Minibinder design against a WYL domain-containing protein from Kiritimatiellota

The binder covers the C-terminal stretch of the target, a WYL domain-containing protein from Kiritimatiellota, of which this sequence may be a single domain. The surface is mostly one long loop that mixes aromatic, aliphatic and charged side chains, followed by a little strand. The structures and binding effects described here are all computed, and none has been measured.

Target sequence: MIEQMLRQAVLGKNLIEFDYQGGTKVVEPHMVAHNMQGHILLSAWFVRGDRKFNEEGWQEYMLAGISKLKILPETFPKARFGYNPMDDRKYANIQFCL

Starting binder, 88 residues: SALRERLIKEARDRLDSAFKKLMELRDEGDSEDVFQKYVAAGLRLREVASDKSKSDEEVKKAHDEAEKAVAEVNKEYEEVMRRRRAAQ

Here is the predicted structure of the unmutated complex.
Amino acid sequence: MIEQMLRQAVLGKNLIEFDYQGGTKVVEPHMVAHNMQGHILLSAWFVRGDRKFNEEGWQEYMLAGISKLKILPETFPKARFGYNPMDDRKYANIQFCL
Amino acid sequence: SALRERLIKEARDRLDSAFKKLMELRDEGDSEDVFQKYVAAGLRLREVASDKSKSDEEVKKAHDEAEKAVAEVNKEYEEVMRRRRAAQ
Repeated sequence: MIEQMLRQAVLGKNLIEFDYQGGTKVVEPHMVAHNMQGHILLSAWFVRGDRKFNEEGWQEYMLAGISKLKILPETFPKARFGYNPMDDRKYANIQFCL
Repeated sequence: SALRERLIKEARDRLDSAFKKLMELRDEGDSEDVFQKYVAAGLRLREVASDKSKSDEEVKKAHDEAEKAVAEVNKEYEEVMRRRRAAQ
């Protein structure tokens, strides 16, 4: 359910809005993948919202902690600098990405 | 096939090494254009690596595009390093 929405947003290059750990986030979703411990993560670029300490640029969000996901009409044109489409050392399984 | 596997592995290793150089180039010269070409090549390589139905020709093309992207990273890296030395 949430994974289908994330797939749509990643492939369409849409910004997304969601609640995470008590704050609202708006991000550029780049990749959904399993880490080496089997957790499903969203790798995304933080754009705006309720900023946590050190929350700038690249962030990873556990899918289990995401709620109230909305796909925004706002889009981003291309991958943010630092995106690595071949990062096998960090992720066990990439489900989908740009 | 052994050729397919070698081409994919070679391209992956070359892209991995190039990524390290590319990250040193952030906000310099044509680093954004070179980065976007790197990403495109990496995504194409991932596509052929994950789909055994891709022809040998498609794998070869993805490999050659990766080599081209690596060459562009190396060229930009040397240019930026030359400029940095001249500015010291």

The target's loop runs from Lys78 through Phe81, Tyr83, Asn84, Pro85 and Met86 to Asp88 and Arg89, with Ile94 in the strand beyond. The binder meets it with its first two helices and the loop between them. Each variant is made from the running best, initially the starting design, and compared with it.

Variant 1. Arg46Phe replaces a binder helix 2 arginine that rests against the target's Ile94. Predicted binding is much weaker, and the binder has no reliable placement. An aromatic ring is a reasonable partner for isoleucine, so the starting contacts do not explain the loss.

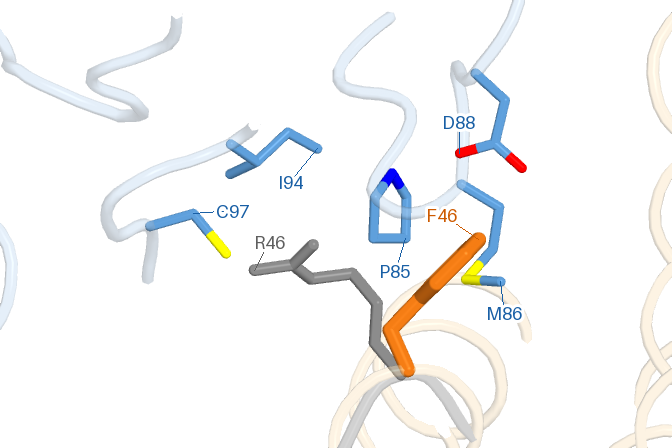
Arg46Phe overlaid on the earlier pose near target Pro85, Ile94 and Cys97, with the old side chain in gray, the new one in orange and target residues in blue. Here and below, any dashes link polar atoms that lie close in one sampled model; some don't hold up in repeat predictions, and the text doesn't count them.

Variant 2. Three swaps come together: Phe19Val, Met23Leu and Ser31Ala. In helix 1, Phe19 lies against the target's Tyr83 and Asn84, and Met23 against Phe81 and Gly82, while Ser31 in helix 2 only grazes Phe81. The result is far weaker predicted binding, with no dependable pose. Shorter side chains at 19 and 23 may leave the target loop poorly covered, but no single swap can be blamed.

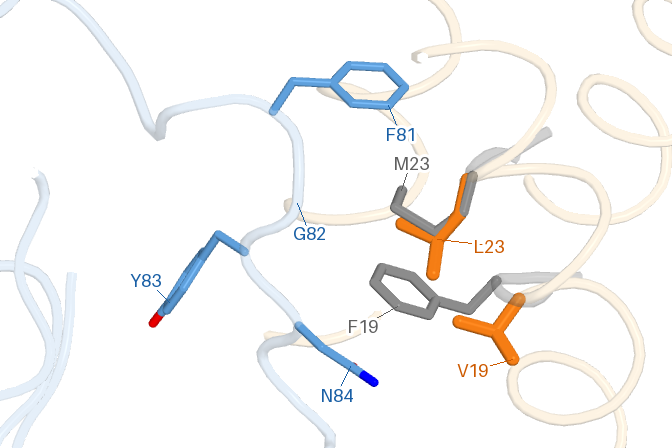
Met23Leu and Phe19Val, laid onto the earlier pose beside target Phe81, Gly82, Tyr83 and Asn84.

Variant 3. Tyr38Phe removes the hydroxyl from a helix 2 residue in marginal contact with the target's Asn84 and Pro85. Predicted binding weakens sharply, and the position of the binder becomes uncertain. Such light contact hardly accounts for this, though the hydroxyl may suit the polar surroundings of Asn84.

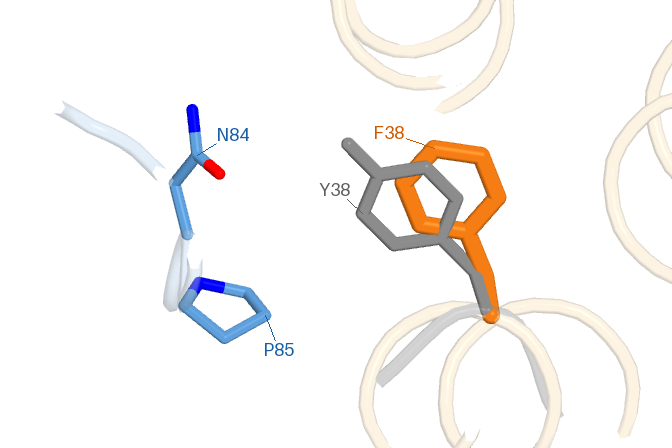
Tyr38Phe, laid onto the earlier pose beside target Asn84 and Pro85.

Variant 4. Asp16Asn neutralizes a helix 1 residue that forms a salt bridge with the target's Arg89. Binding is predicted to be much weaker, and no convincing complex emerges. An amide cannot replace the charge pairing, which this particular design may depend on.

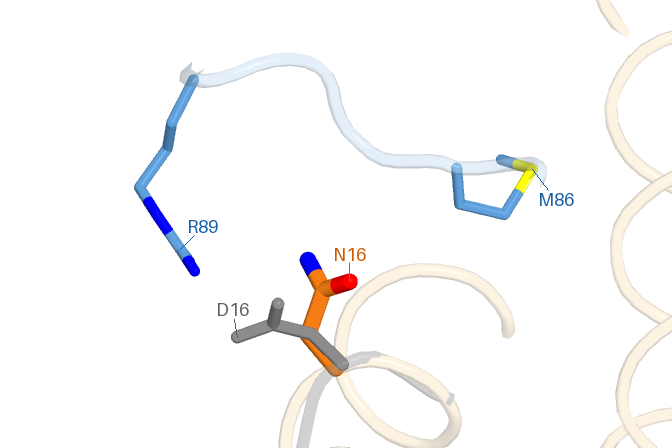
Asp16Asn, shown on the earlier pose with target Met86 and Arg89.

Variant 5. Arg46Leu puts a branched aliphatic side chain in place of the arginine touching the target's Ile94. Predicted binding is far weaker, without a trustworthy pose. Two hydrophobic replacements now give the same result, suggesting that hydrophobicity at 46 is not sufficient in the starting design.

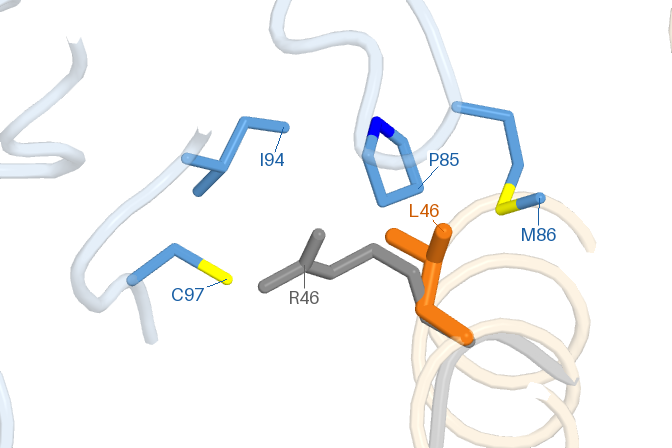
Arg46Leu, shown on the earlier pose with target Pro85, Met86, Ile94 and Cys97.

Variant 6. Leu22Glu changes a helix 1 leucine that sits against the target's Phe81. Predicted binding drops steeply, and the binder cannot be placed with confidence. A carboxylate is costly to shield from water and is probably a poor neighbor for the phenyl ring.

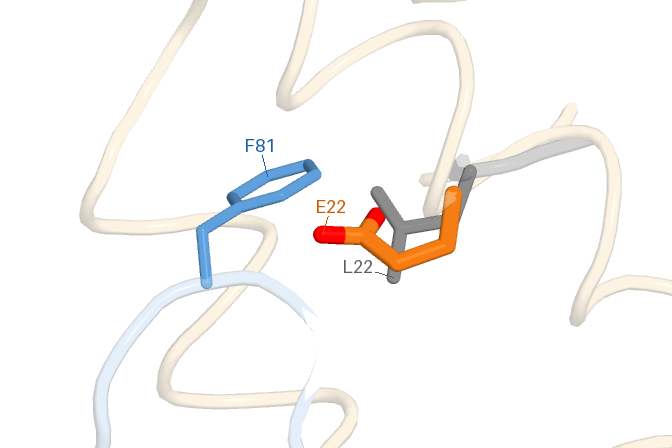
Leu22Glu, overlaid on the earlier pose next to target Phe81.

Variant 7. Gly42Ala adds a methyl group to helix 2, where the glycine scarcely reaches the target's Pro85 and Met86. Predicted binding is stronger, and this variant becomes the running best. Ala42 packs against Pro85, and the binder's Arg46 gains contact with the target's Cys97. The methyl probably fills a small gap, and alanine's greater preference for a helix may also steady this segment.

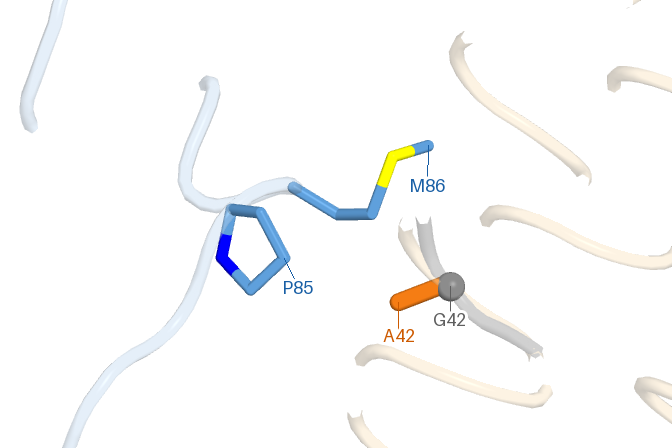
Gly42Ala with target Pro85 and Met86.

Variant 8. Asp16Asn, Tyr38Phe and Arg46Phe are combined on the Ala42 design. Here Asp16 only brushes the target's Arg89 and Tyr38 only brushes Asn84, while Arg46 touches Ile94 and Cys97 and hydrogen-bonds to the Ile94 backbone. The combination gives much weaker predicted binding and no reliable pose. Each swap removes a charge or a polar group, but their effects cannot be separated here.

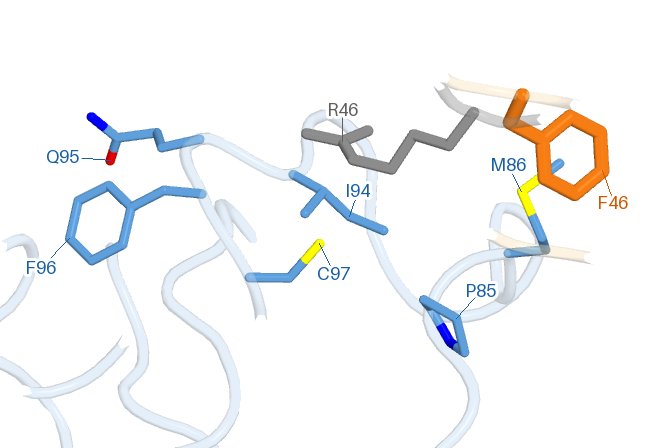
Arg46Phe from this combination, laid onto the earlier pose near target Ile94, Gln95, Phe96 and Cys97.

Variant 9. Asp16Asn and Arg46Phe are joined by Arg26Gly, again on the Ala42 design. Asp16 and Arg46 begin with the contacts just described, and Arg26, in the binder's loop, lies on the target's Phe81 and hydrogen-bonds to its backbone. Predicted binding is stronger, and all three swaps enter the running best. Asn16 hydrogen-bonds to the target's Asn84 and the Met86 backbone and packs against Met86. Phe46 covers Ile94 and Cys97, while Gly26 has little contact with Phe81. Elsewhere in the binder, Tyr38 gains a hydrogen bond to Asn84 and Arg12 settles against Asp88, as Leu22 slips from Phe81 and Phe35 from Gly82. The new hydrogen bonds plausibly outweigh those losses, but no one swap earns the credit. Since Asn16 and Phe46 also appear in much weaker predictions, their value seems to depend on the residues around them.

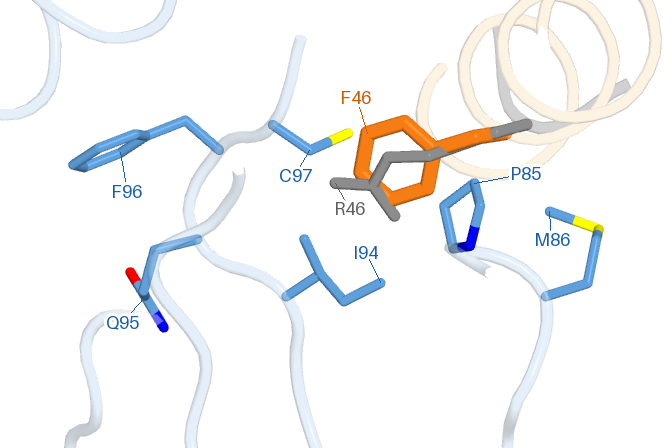
Arg46Phe from this combination, with target Ile94, Gln95, Phe96 and Cys97.

Variant 10. Tyr38Phe is made on the new running best, where the tyrosine hydrogen-bonds to the target's Asn84. Predicted binding is weaker. Phe38 still touches Asn84 but cannot make the hydrogen bond; the binder's Leu15 also loses Met86, while Phe35 regains Gly82. Every variant carrying this swap fares worse, so the hydroxyl itself probably matters.

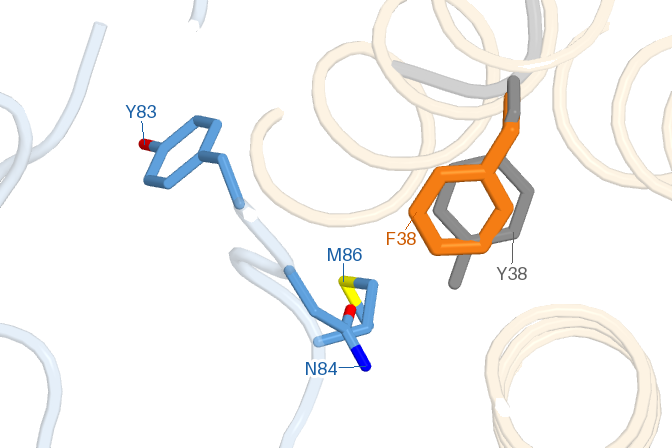
Tyr38Phe with target Tyr83, Asn84 and Met86.

Variant 11. Asp56Glu lengthens an acidic side chain in helix 3 that has no lasting contact with the target. Predicted binding is essentially unchanged, and the swap is not kept. Glu56 also stays clear of the target, which fits a conservative change outside the interface.

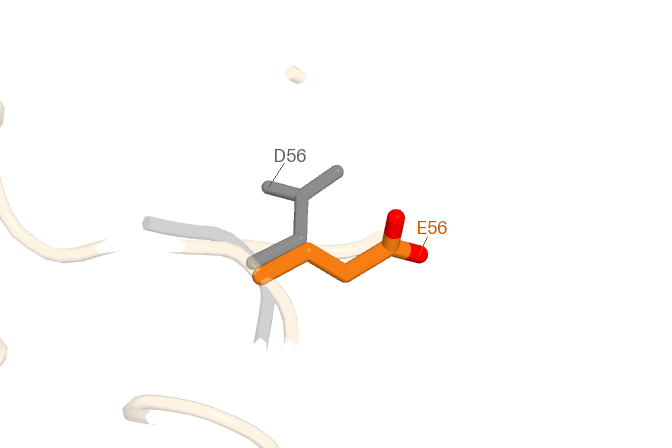
Asp56Glu, with no target residue near enough to be drawn.

Variant 12. Leu45Trp enlarges a helix 2 residue that packs against the target's Met86. Much weaker binding is predicted. Trp45 still touches Met86, but the binder's Asn16 loses both of its hydrogen bonds, and Arg12 trades packing on Asp88 for a salt bridge with it. The bulky indole likely pushes the target loop out of register with Asn16, a cost the salt bridge does not appear to repay.

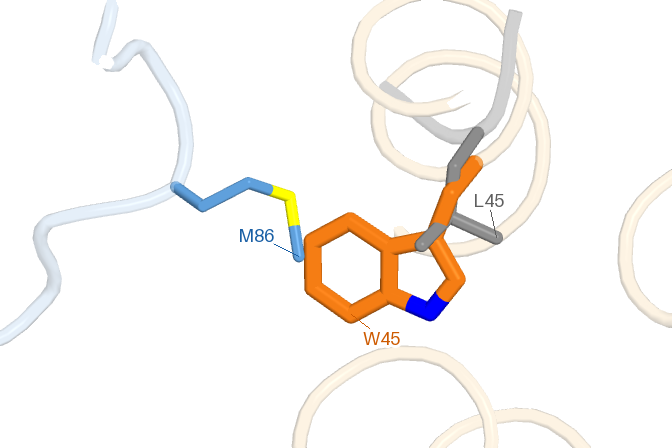
Leu45Trp with target Met86.

Variant 13. Arg12Asn shortens and neutralizes a helix 1 residue lying along the target's Met86 and Asp88. Predicted binding falls a long way, leaving no credible pose. Asparagine probably lacks both the reach to cover Met86 and the positive charge that complements Asp88.

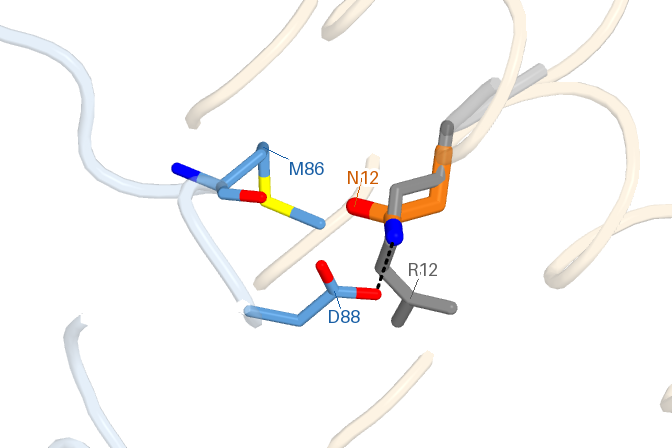
Arg12Asn with target Met86 and Asp88.

Variant 14. Leu22Met alters a helix 1 residue that by now only skims the target's Phe81. The variant is predicted to bind more weakly. Met22 is just as marginal a contact, and the binder's Glu32 gains packing against the target's Lys78, so the contacts do not explain the decline. Leucine may support the binder's own fold better than either replacement tried.

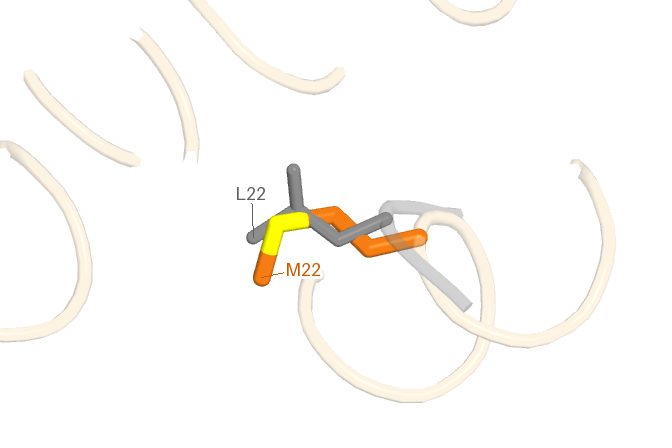
Leu22Met, with no target residue close enough to appear.

Variant 15. Glu28Asp shortens a residue in the binder's loop that makes no consistent contact with the target. Predicted binding is stronger, and the swap joins the running best. Asp28 does not engage the target either, but its neighbor Asp27 now rests on the target's Phe81. The benefit is probably indirect, through a change in the shape of the binder's loop.

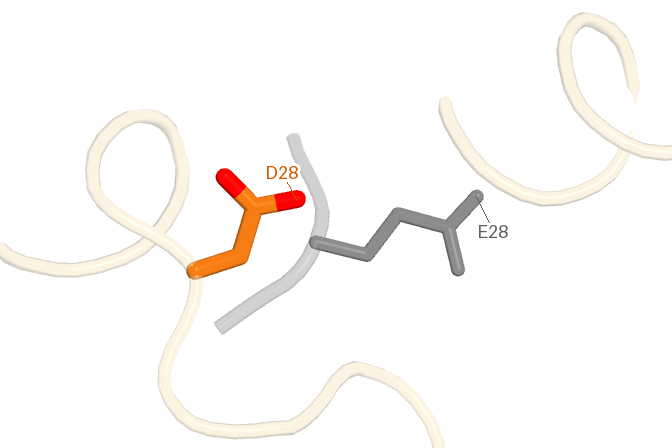
Glu28Asp, with no target residue within drawing range.

Variant 16. Leu15Tyr places a larger, aromatic side chain in helix 1, where the leucine touches the target's Met86. Predicted binding is far weaker. Tyr15 hydrogen-bonds to the Tyr83 backbone and contacts Asn84, Pro85 and Met86, and the binder's Phe46 also reaches Met86. However, Asn16 loses its packing on Met86, Phe19 loses Tyr83, and Tyr38 loses its hydrogen bond to Asn84. The new ring seems to make its contacts by displacing more useful ones.

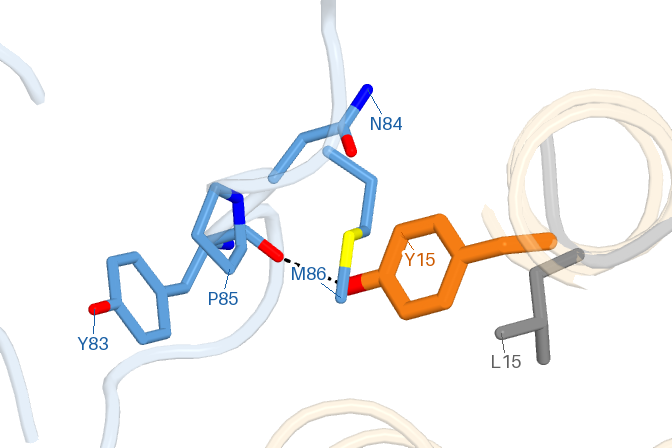
Leu15Tyr with target Tyr83, Asn84, Pro85 and Met86.

Variant 17. Asp27Pro changes the binder loop residue that rests on the target's Phe81. Predicted binding stays about the same, so the running best keeps Asp27. Pro27 maintains the contact, suggesting that it does not require a negative charge.

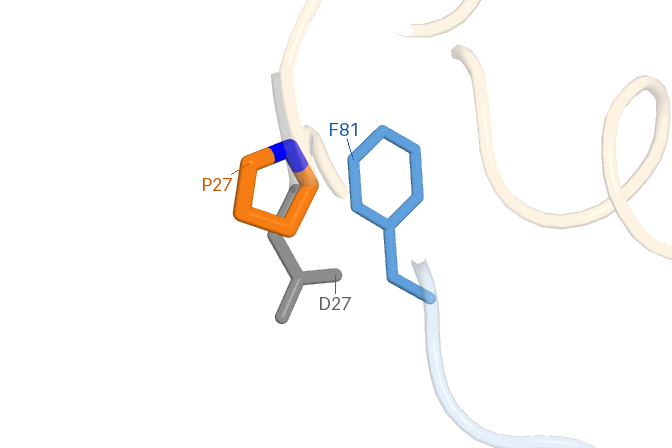
Asp27Pro with target Phe81.

Variant 18. Met23Asp puts a short acidic residue in helix 1, where methionine covers the target's Phe81 and Gly82. Predicted binding is much weaker. Asp23 makes no sustained contact with the target, probably because it is too short and too polar to lie against the ring.

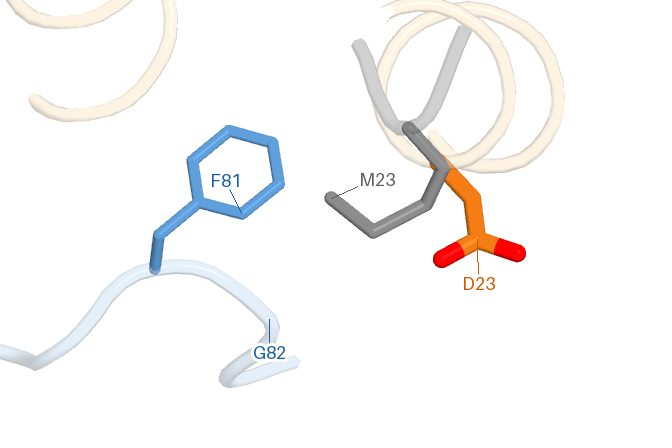
Met23Asp with target Phe81 and Gly82.

The best design overall is variant 15, which carries Asp16Asn, Arg26Gly, Glu28Asp, Gly42Ala and Arg46Phe. Its predicted binding is much stronger than that of the starting design, and its interface is modelled with confidence.

Final binder: SALRERLIKEARDRLNSAFKKLMELGDDGDSEDVFQKYVAAALRLFEVASDKSKSDEEVKKAHDEAEKAVAEVNKEYEEVMRRRRAAQ

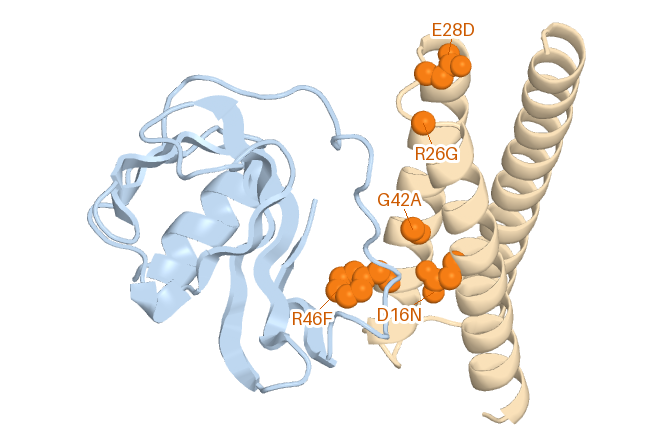
The whole final complex, with the target in pale blue, the binder in pale orange and the side chains that differ from the start as orange spheres.

For this target, the predictions favor closely fitted nonpolar packing around a polar center at its Asn84. The binder's Asn16 and Tyr38 both hydrogen-bond to that residue, and Asn16 also bonds to the Met86 backbone. Around the target's Pro85 and Met86, the preferred binder residues are a small alanine at 42, leucines at 15 and 45, and a long, positive arginine at 12 that extends to Asp88. Phe46 covers the target's Ile94 and Cys97, but both it and Asn16 are favored only as a set with Gly26, in a design that has Ala42 and Tyr38.

Toward the target's Phe81 and Tyr83, the predictions favor long or aromatic hydrophobic side chains, as in the binder's Met23 and Phe19, although Phe19 is never changed alone. Leucine is preferred at 22 and aspartate at 28, while 27 accepts aspartate or proline. The binder's Phe35, Val39 and Leu43 add packing, Glu32 pairs with the target's Lys78, and Gln36 bonds to the Ala79 backbone, but none of these is tested by a swap.

The predictions argue against acidic residues at binder positions 22 and 23, shortening and neutralizing Arg12, and removing the Tyr38 hydroxyl. They also disfavor bulky aromatics at 15 and 45, where the larger side chain touches the target but hydrogen bonds to Asn84 are lost.